The target was a DUF1836 domain-containing protein from Facklamia.

Target sequence: MDRMERIRHFSCPLWEAIPDQGLFNQEVVTHIQSVLEPIRIEEPIITSTMIQNYSKWHLIPRLTGRKYRRDQLAVLLILSIYKQVLRMDQVKQGMNLQLNKMAIQSAYNIFARSLNSAIQDCFKQVGNPAGLSIEGMAFSKDTEGVELVSRAYAFKLLATLIINSGGYQELGENHD

Starting antibody Fv, numbered sequentially along each chain: VH: QVQLQESGPGLVKPSQTLSLTCSFSGFPLKSWFMELGWIRQPSGKGLEWLAYIDYEDHTYYNPSLKSRLTISKDTSKNQVSLKITSVTAADTAVYFCARSIAGEFDYWGQGTLVTVSS VL: DIQMTQSTSSLSASVGDRVTITCRASQRLIGFLAWYQQKPGKAVKLLIDLASHLQSGVPSRFSGSGSGTDYTLTISSLQQEDFATYFCQQALSDPLTFGQGTKLEIK

Modelled complex:
């Protein structure tokens, strides 16, 4: 399956599909890379050192051992996307704003649904001879920040793919 | 409307245990980004972070003092407590309760002076 | 442990002056630095988080800047109520550590 079809089939797992059995650091790296590879912009998506730093920086729920469970994995998925379009200080501030309003399960599902929607909307028109069009979007005021960040990621991904391919014409073909 | 209020003994004798209580109001302790902690300031000296506790009772201590510190929380009373064992004159300080948002302290109590003296 | 150094322990200044307070970390902080204001008899106040993000209700004459190991707090036009002790704090890793403070006194 070519890269464009992998992007179109991308689905970030919802909360219940995130592993909760406890993973060691390297197993977390492998899992997150597997989930996010279709929409990867920059390498690396995540490393063992990044995970350790996020823990030390108070950006993920604290461990009581060496294993990462659903709560930590959910936040690591969010960080892996948000850091591509925001500075880390902005990510910290944005996550704090969201989590003062709701539990992590709700915040994560909003993120995952928003990301899936943003990728799908952005890439459904790729290959259209008339070019890419962006229709009006309506967001709830409670989720508009998350929706804007998700769209920023999707647009960054598409712009990067266009540049790397030598222009939209070179990208506009569907690879069946 | 976030408020933090320290309560302490004022005077403690050497070798005894110092017990402090912080009552908090105006926010629920509901996320891992938010911790309650203790910071102290000896007279004419800098600030020293001591400990913090999160909503799930995970505790974190300054390694230099870890063997003498115990932080705990009573969720039903919205209170956090700190105990420091085997106190000496070096433990004389103003003790602050503060709320941490991912390692930065956005609200502080007024502080309570504790003097360790025979 | 990350050591935080404020090389100036006190400054004298007049109302209207531009004042700069410096803070140096023993390792790079990637912007995880806070500035606090302490006045006698009052609760400590967070002024700036994340090196440059001004807290709600803090006057715009306060600003923060810096990167890596070197950070500054600037008061662009000093007011009477700004005479206080200012200290920095790294929020990068435990143990959380503070600078020694810089006392700003009226000249």
């Amino acid at each position: 399956m070519d890269r464009m079809e992998r992007i179109r089939h991308f689905s970030c797992p919802l909360w219940e599909a995130i592993p909760d059995q406890g993973l060691f650091n390297q197993e977390v790296v492998t899992h997150i890379q597997s989930v996010l590879e279709p929409i990867r912009i920059e390498e690396p998506i995540i490393t063992s050192t990044m995970i350790q730093n996020y823990s030390k920086w108070h950006l993920i729920p604290r461990l009581t051992g060496r294993k990462y469970r659903r709560d930590q994995l959910a936040v690591l998925l969010i960080l892996s996307i948000y850091k591509q379009v925001l500075r880390m200080d902005q990510v910290k501030q944005g996550m704090n704003l969201q989590l003062n309003k709701m539990a992590i399960q709700s915040a994560y599902n909003i993120f995952a649904r928003s990301l899936n929607s943003a990728i799908q909307d952005c890439f459904k028109q790729v290959g259209n001879p008339a070019g890419l069009s962006i229709e009006g979007m309506a967001f709830s005021k409670d989720t508009e920040g998350v929706e804007l960040v998700s769209r920023a990621y999707a647009f960054k991904l598409l712009a990067t793919l266009i540049i790397n391919s030598g222009g939209y014409q070179e990208l506009g073909e569907n690879h069946d | 409307q976030v408020q933090l209020q320290e309560s302490g003994p004022g005077l403690v004798k050497p070798s005894q245990t110092l017990s402090l209580t912080c009552s908090f109001s105006g926010f629920p302790l509901k996320s891992w980004f938010m911790e309650l902690g203790w910071i102290r300031q000896p007279s004419g000296k800098g600030l020293e972070w001591l400990a913090y506790i999160d909503y799930e009772d995970h505790t974190y201590y300054n390694p230099s003092l870890k063997s003498r510190l115990t932080i705990s929380k009573d969720t039903s009373k919205n209170q956090v407590s700190l105990k420091i064992t085997s106190v000496t004159a070096a433990d004389t300080a103003v003790y602050f309760c503060a709320r941490s948002i991912a390692g930065e302290f956005d609200y502080w109590g007024q502080g309570t002076l504790v003097t360790v003296s025979s | 442990d990350i050591q935080m150094t404020q090389s100036t322990s006190s400054l004298s200044a007049s109302v209207g002056d531009r004042v700069t307070i410096t803070c140096r970390a023993s390792q790079r902080l990637i912007g995880f630095l806070a500035w606090y204001q302490q006045k006698p008899g009052k609760a400590v106040k967070l002024l700036i988080d994340l090196a440059s993000h001004l807290q709600s209700g803090v006057p715009s004459r306060f600003s923060g800047s810096g990167s890596g190991t070197d950070y500054t707090l600037t008061i662009s036009s000093l007011q009477q109520e700004d005479f206080a002790t200012y200290f920095c704090q790294q929020a990068l890793s435990d143990p959380l550590t503070f600078g020694q403070g810089t006392k700003l006194e009226i000249k």

All structures and changes in binding were computed, not measured.

## Variant 1: light-chain F32M

Light-chain F32M was predicted to weaken binding relative to the starting design, which served as the reference. It replaced an aromatic ring in CDR-L1 with a flexible thioether side chain. Neither design could be placed reliably on the target, so contacts offered no explanation.

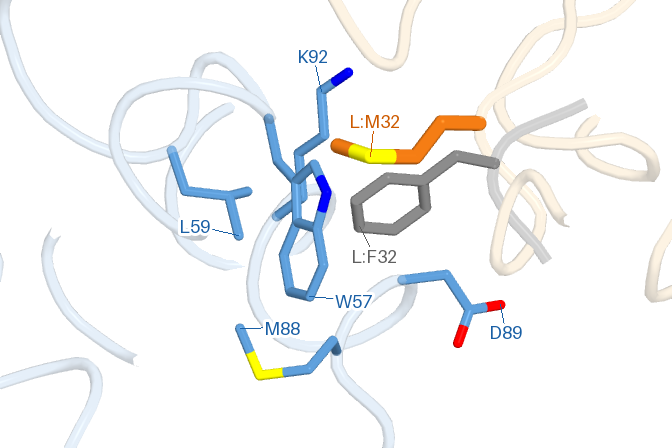
Light-chain F32M is shown with target Trp57, Met88, Asp89 and Lys92, with the old side chain in gray, the new in orange and target residues in blue. Only one of the repeated predictions is pictured each time, with dashes for its possible hydrogen bonds; a bond that most other predictions lack is treated as absent in the text.

## Variant 2: light-chain D94Y

Our calculations indicated that light-chain D94Y disfavored complex formation. A short acidic residue in CDR-L3 became a large, neutral aromatic one. With the binding geometry uncertain, the effects of charge and bulk could not be separated.

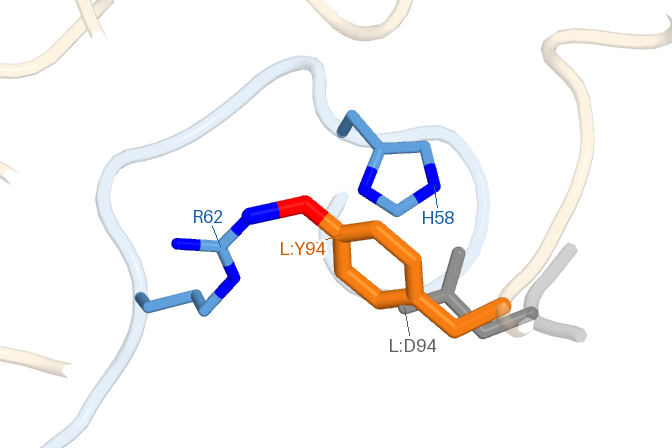
Light-chain D94Y is shown with target His58 and Arg62.

## Variant 3: light-chain L92Y

With light-chain L92Y in place, predicted binding was weaker than for the reference. This CDR-L3 substitution exchanged a branched aliphatic side chain for a longer phenolic one, and no dependable interface emerged.

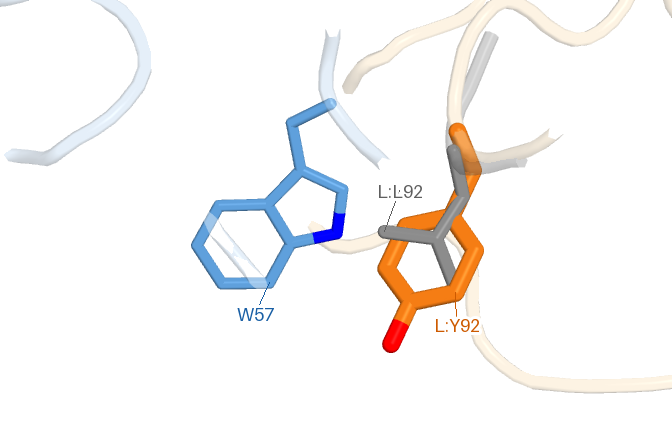
Light-chain L92Y is shown with target Trp57.

## Variant 4: heavy-chain S31I

The computed outcome of heavy-chain S31I was a less stable complex. Isoleucine removed a hydroxyl from CDR-H1 and added β-branched hydrophobic bulk, but the model was too uncertain to assign either residue a partner.

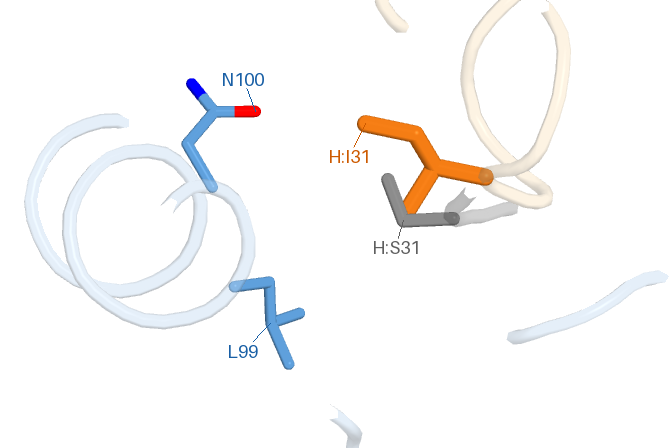
Heavy-chain S31I is shown with target Leu99 and Asn100.

## Variant 5: light-chain L50Y + H53R

Light-chain L50Y + H53R was a predicted regression from the reference. CDR-L2 received a phenol ring and a positive charge together. The complex remained poorly defined, and the loss could not be assigned to either substitution.

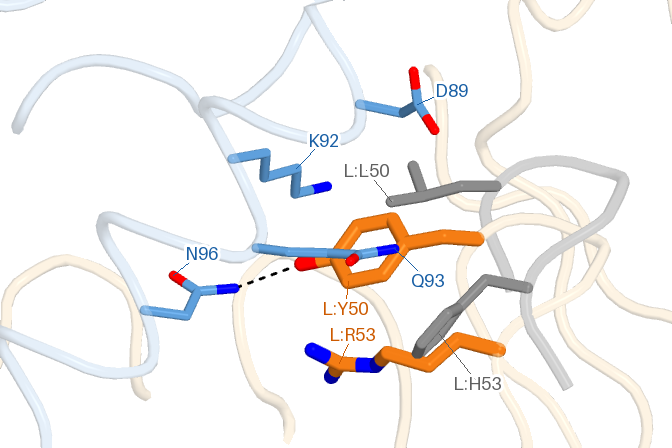
Light-chain L50Y + H53R is shown with target Asp89, Lys92, Gln93 and Asn96.

## Variant 6: heavy-chain E104F

Heavy-chain E104F was likely a setback for modelled binding. It replaced a carboxylate in CDR-H3 with a hydrophobic ring, without settling how the antibody met the target.

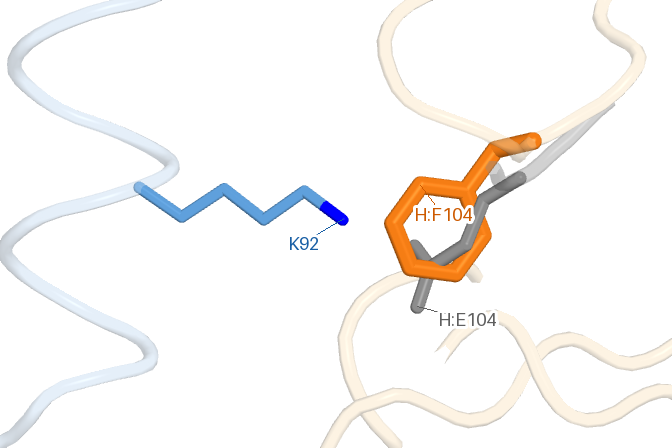
Heavy-chain E104F is shown with target Lys92.

## Variant 7: heavy-chain W32P

Heavy-chain W32P weakened predicted binding. Proline removed both the large indole and a backbone hydrogen-bond donor from CDR-H1, while restricting the backbone. Any of these could have mattered, but no reliable contacts were available to distinguish them.

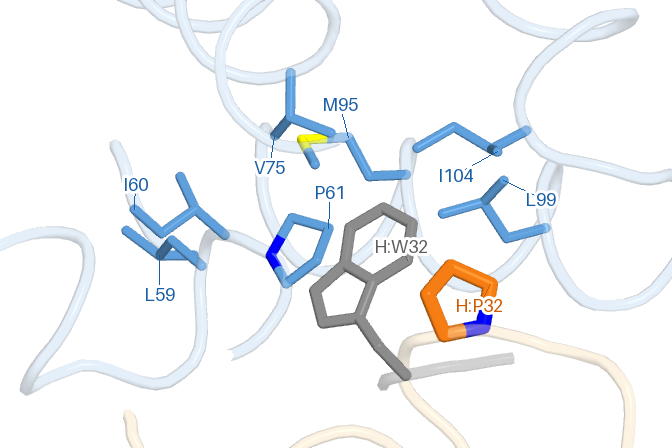
Heavy-chain W32P is shown with target Leu59, Ile60, Pro61, Val75, Met95, Leu99 and Ile104.

## Variant 8: heavy-chain F33S

The calculations indicated that heavy-chain F33S disfavored association with the target. A large nonpolar side chain in CDR-H1 became small and polar. Loss of hydrophobic surface was a possible cause, although the antibody's placement stayed uncertain.

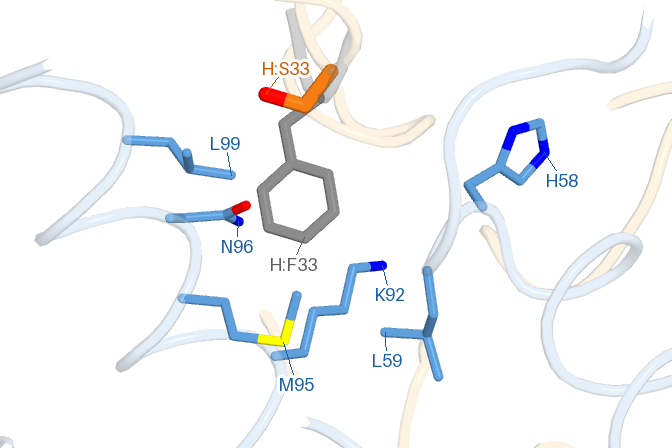
Heavy-chain F33S is shown with target His58, Leu59, Met95, Asn96 and Leu99.

## Variant 9: heavy-chain E104Y + light-chain H53R

With heavy-chain E104Y + light-chain H53R, binding was expected to be weaker than for the reference. The pair made CDR-H3 and CDR-L2 more positive and gave no interpretable interface. Both variants with an aromatic residue at heavy-chain position 104 had now fared worse, as had both with light-chain Arg53, although the arginine had not been tested alone.

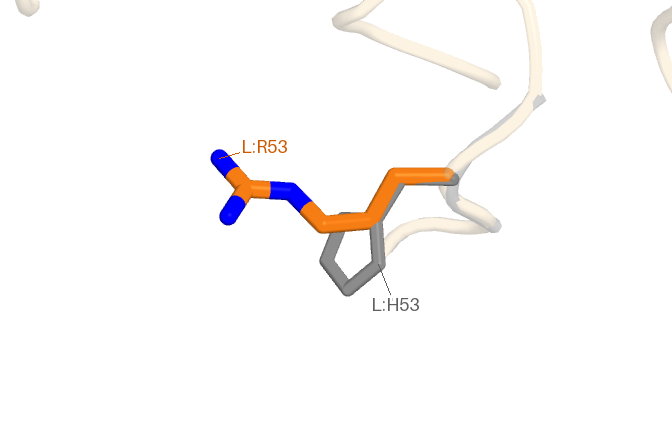
Light-chain H53R is shown with the old binder superimposed on the new pose and no target residue near enough to draw.

## Variant 10: light-chain L92W

The predicted result of light-chain L92W was a destabilized complex. Tryptophan thus behaved like tyrosine at this CDR-L3 position, suggesting poor tolerance of large aromatic rings, though no trustworthy geometry supported that inference.

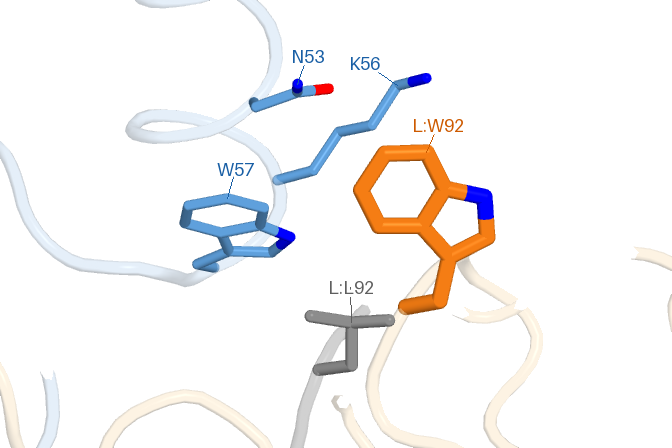
Light-chain L92W is shown with target Asn53, Lys56 and Trp57.

## Variant 11: heavy-chain E35Q

Heavy-chain E35Q registered as a step back in computed binding. The amide removed a CDR-H1 charge while nearly preserving side-chain shape, and the binding mode remained unresolved. The starting design was still the reference.

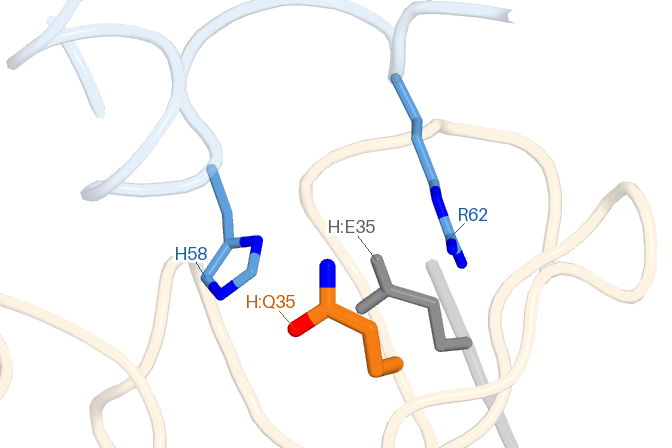
Heavy-chain E35Q is shown with target His58 and Arg62.

## Variant 12: heavy-chain F33L + light-chain G31N

Heavy-chain F33L + light-chain G31N was predicted to be a large improvement. The antibody now adopted a well-defined position on the target. In CDR-H1, heavy-chain Leu33 lay against target Ile60 and Leu99, an aliphatic side chain meeting an aliphatic surface. In CDR-L1, light-chain Asn31 contacted target Asp89 and formed a hydrogen bond with it.

Leucine may have fitted better than phenylalanine while keeping the hydrophobic character that serine lacked, and asparagine offered an amide where glycine had no side chain. Neither substitution was tested alone, so the gain belonged to the pair. Both were carried forward in the new reference.

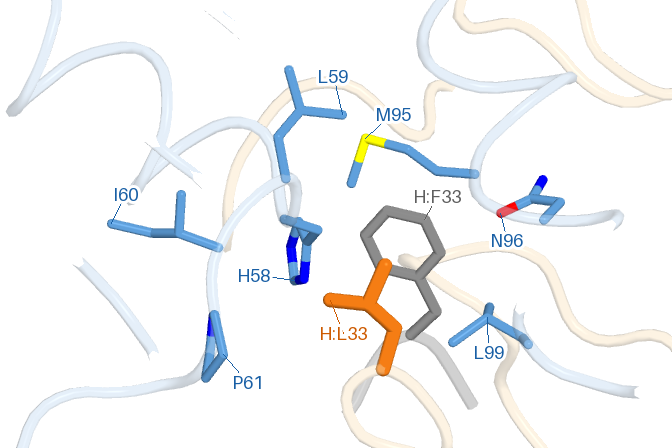
Heavy-chain F33L is shown with target Leu59, Ile60, Met95, Asn96 and Leu99.

## Variant 13: light-chain L50Y

Light-chain L50Y was predicted to weaken binding sharply. In the reference, this CDR-L2 leucine rested against Asp89, Lys92 and Gln93 on a target helix. With tyrosine, the antibody could no longer be positioned reliably. The longer, rigid ring may have been hard to accommodate against the helix, and leucine was retained.

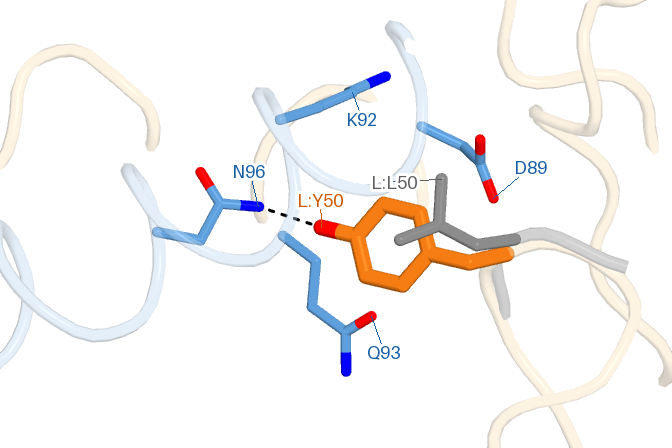
Light-chain L50Y is shown with target Asp89, Lys92, Gln93 and Asn96.

## Variant 14: heavy-chain E35F

Our calculations indicated that heavy-chain E35F strongly favored complex formation. The CDR-H1 glutamate had formed a salt bridge with target Arg62, whereas phenylalanine packed against target His58. Nearby, heavy-chain Trp32 gained a hydrogen bond to the backbone of target Leu59 and packing with Leu59 and Ile60, while giving up target Met95. Contacts between heavy-chain Leu33 and target Leu99, and between heavy-chain Tyr52 and target His58, were also lost.

A closer fit to this target loop appeared to outweigh the salt bridge. Because glutamine had not helped, the ring probably mattered more than removal of the charge, although glutamine was tested in the starting background. This variant became the reference.

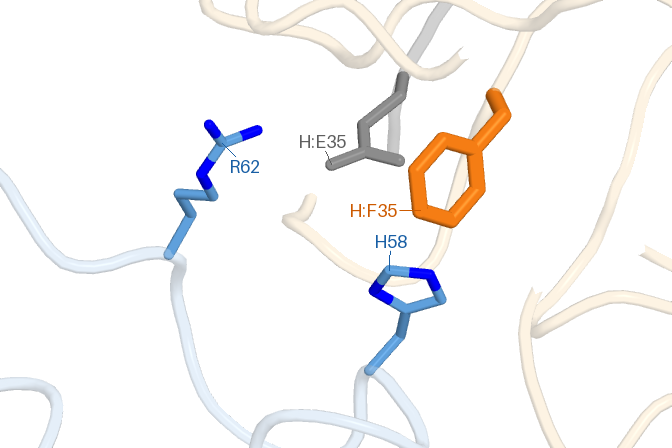
Heavy-chain E35F is shown with target His58 and Arg62.

## Variant 15: heavy-chain S31N

With heavy-chain S31N in place, predicted binding was stronger than for the reference. The CDR-H1 serine had packed against target Leu99, which asparagine only grazed, and heavy-chain Ile101 lost its contact with target Asn96. These changes did not explain the gain. Together with the earlier isoleucine result, it tentatively suggested that the position suited a polar residue. Asparagine was carried forward in the new reference.

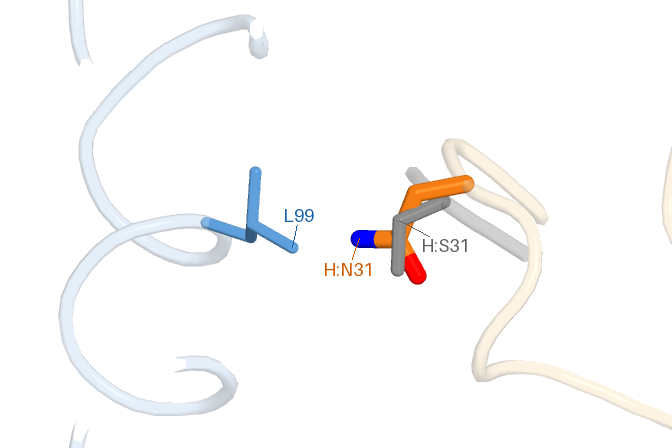
Heavy-chain S31N is shown with target Leu99.

## Variant 16: light-chain F32D

The modelled effect of light-chain F32D was to destabilize the complex. The CDR-L1 phenylalanine had covered target Met88, Asp89 and Lys92. Aspartate kept only Lys92, with which it formed a salt bridge, and light-chain Leu50 lost its own contact with that lysine.

The ion pair apparently did not repay the lost packing, and a carboxylate near target Asp89 may also have been unfavorable. Methionine had fared worse here too, consistent with a preference for a broad ring. Phenylalanine was retained.

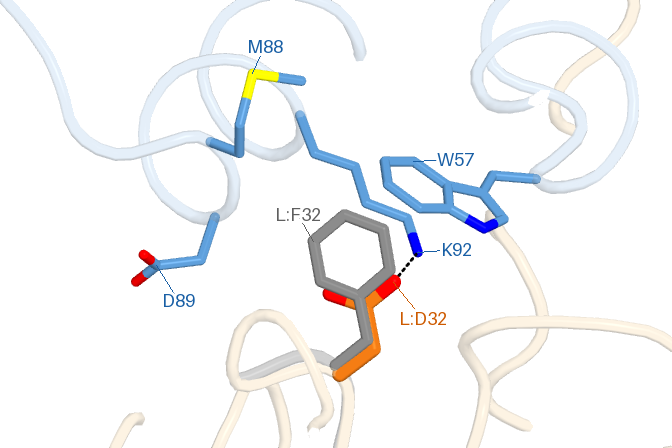
Light-chain F32D is shown with target Trp57, Met88, Asp89 and Lys92.

## Variant 17: heavy-chain N31S + light-chain L50Y

Heavy-chain N31S + light-chain L50Y was a large predicted regression from the reference. The restored serine again packed against target Leu99. The tyrosine reached target Met88 and Asp89 but lacked leucine's contacts with Lys92 and Gln93.

Hydrogen bonds from heavy-chain Tyr60 to target Arg62 and from the heavy-chain Ala102 backbone to target Lys92 disappeared. Light-chain Ile30 left target Met88, and light-chain Asp49 came close to the like-charged target Asp89. New packing of heavy-chain Pro28 on target Asn100 and heavy-chain Leu33 on target Leu59 evidently did not compensate. Variants 13 and 15 suggested that both substitutions contributed, with tyrosine probably the more costly. Neither was kept.

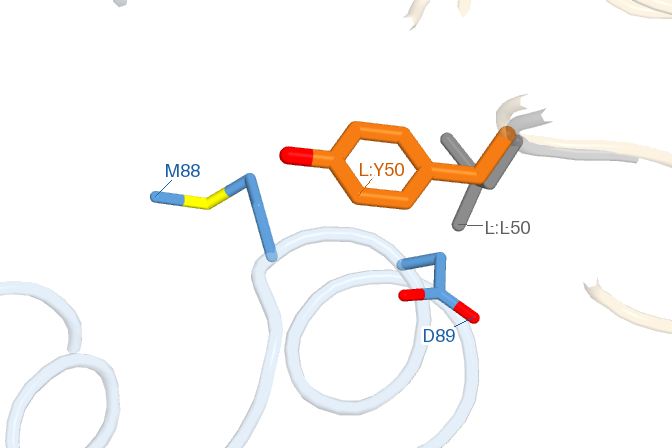
Light-chain L50Y is shown with target Met88 and Asp89, with the old binder superimposed on the new pose.

## Final design and target preferences

Variant 15 was the best design overall, combining heavy-chain S31N + F33L + E35F with light-chain G31N. It ranked far above the starting design, and its interface was predicted with confidence.

Final sequence: VH: QVQLQESGPGLVKPSQTLSLTCSFSGFPLKNWLMFLGWIRQPSGKGLEWLAYIDYEDHTYYNPSLKSRLTISKDTSKNQVSLKITSVTAADTAVYFCARSIAGEFDYWGQGTLVTVSS VL: DIQMTQSTSSLSASVGDRVTITCRASQRLINFLAWYQQKPGKAVKLLIDLASHLQSGVPSRFSGSGSGTDYTLTISSLQQEDFATYFCQQALSDPLTFGQGTKLEIK

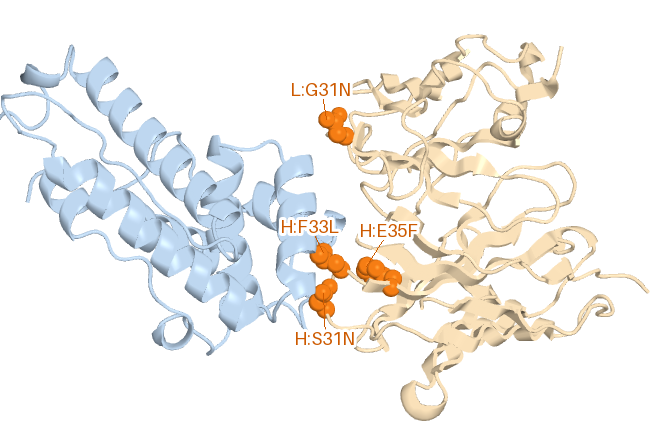
The whole final complex is shown with the target in pale blue, the binder in pale orange and side chains that differ from the start as orange spheres.

The predictions favored hydrophobic heavy-chain residues around the target loop from His58 to Arg62. Heavy-chain Trp32 packed against target Leu59, Ile60, Pro61, Val75, Leu99 and Ile104 and hydrogen-bonded to the Leu59 backbone. Heavy-chain position 35 favored phenylalanine against target His58, and position 31 favored asparagine. Heavy-chain Leu33, supported only jointly with light-chain Asn31, ended up against target Asn96.

Hydrogen bonds surrounded this packing. Heavy-chain Tyr52 and light-chain Asp94 engaged target His58, and heavy-chain Tyr60 engaged target Arg62. Heavy-chain Lys30 bonded to the backbone of target Asn100, and the heavy-chain Ala102 backbone to target Lys92.

Along the target helix from Met88 to Gln93, the models favored an aromatic ring at light-chain position 32 and a compact leucine at position 50, with light-chain Asn31 beside target Asp89. The aliphatic light-chain Ile30 and Leu92 met target Trp57.

The predictions argued against large rings at light-chain positions 50, 92 and 94 or heavy-chain position 104, and against proline at heavy-chain position 32 or serine at 33. Of these, only the result at light-chain position 50 rested on a well-defined complex. They also discouraged trading aromatic packing for a salt bridge: at both heavy-chain position 35 and light-chain position 32, phenylalanine was favored over an acidic residue paired with a basic target side chain.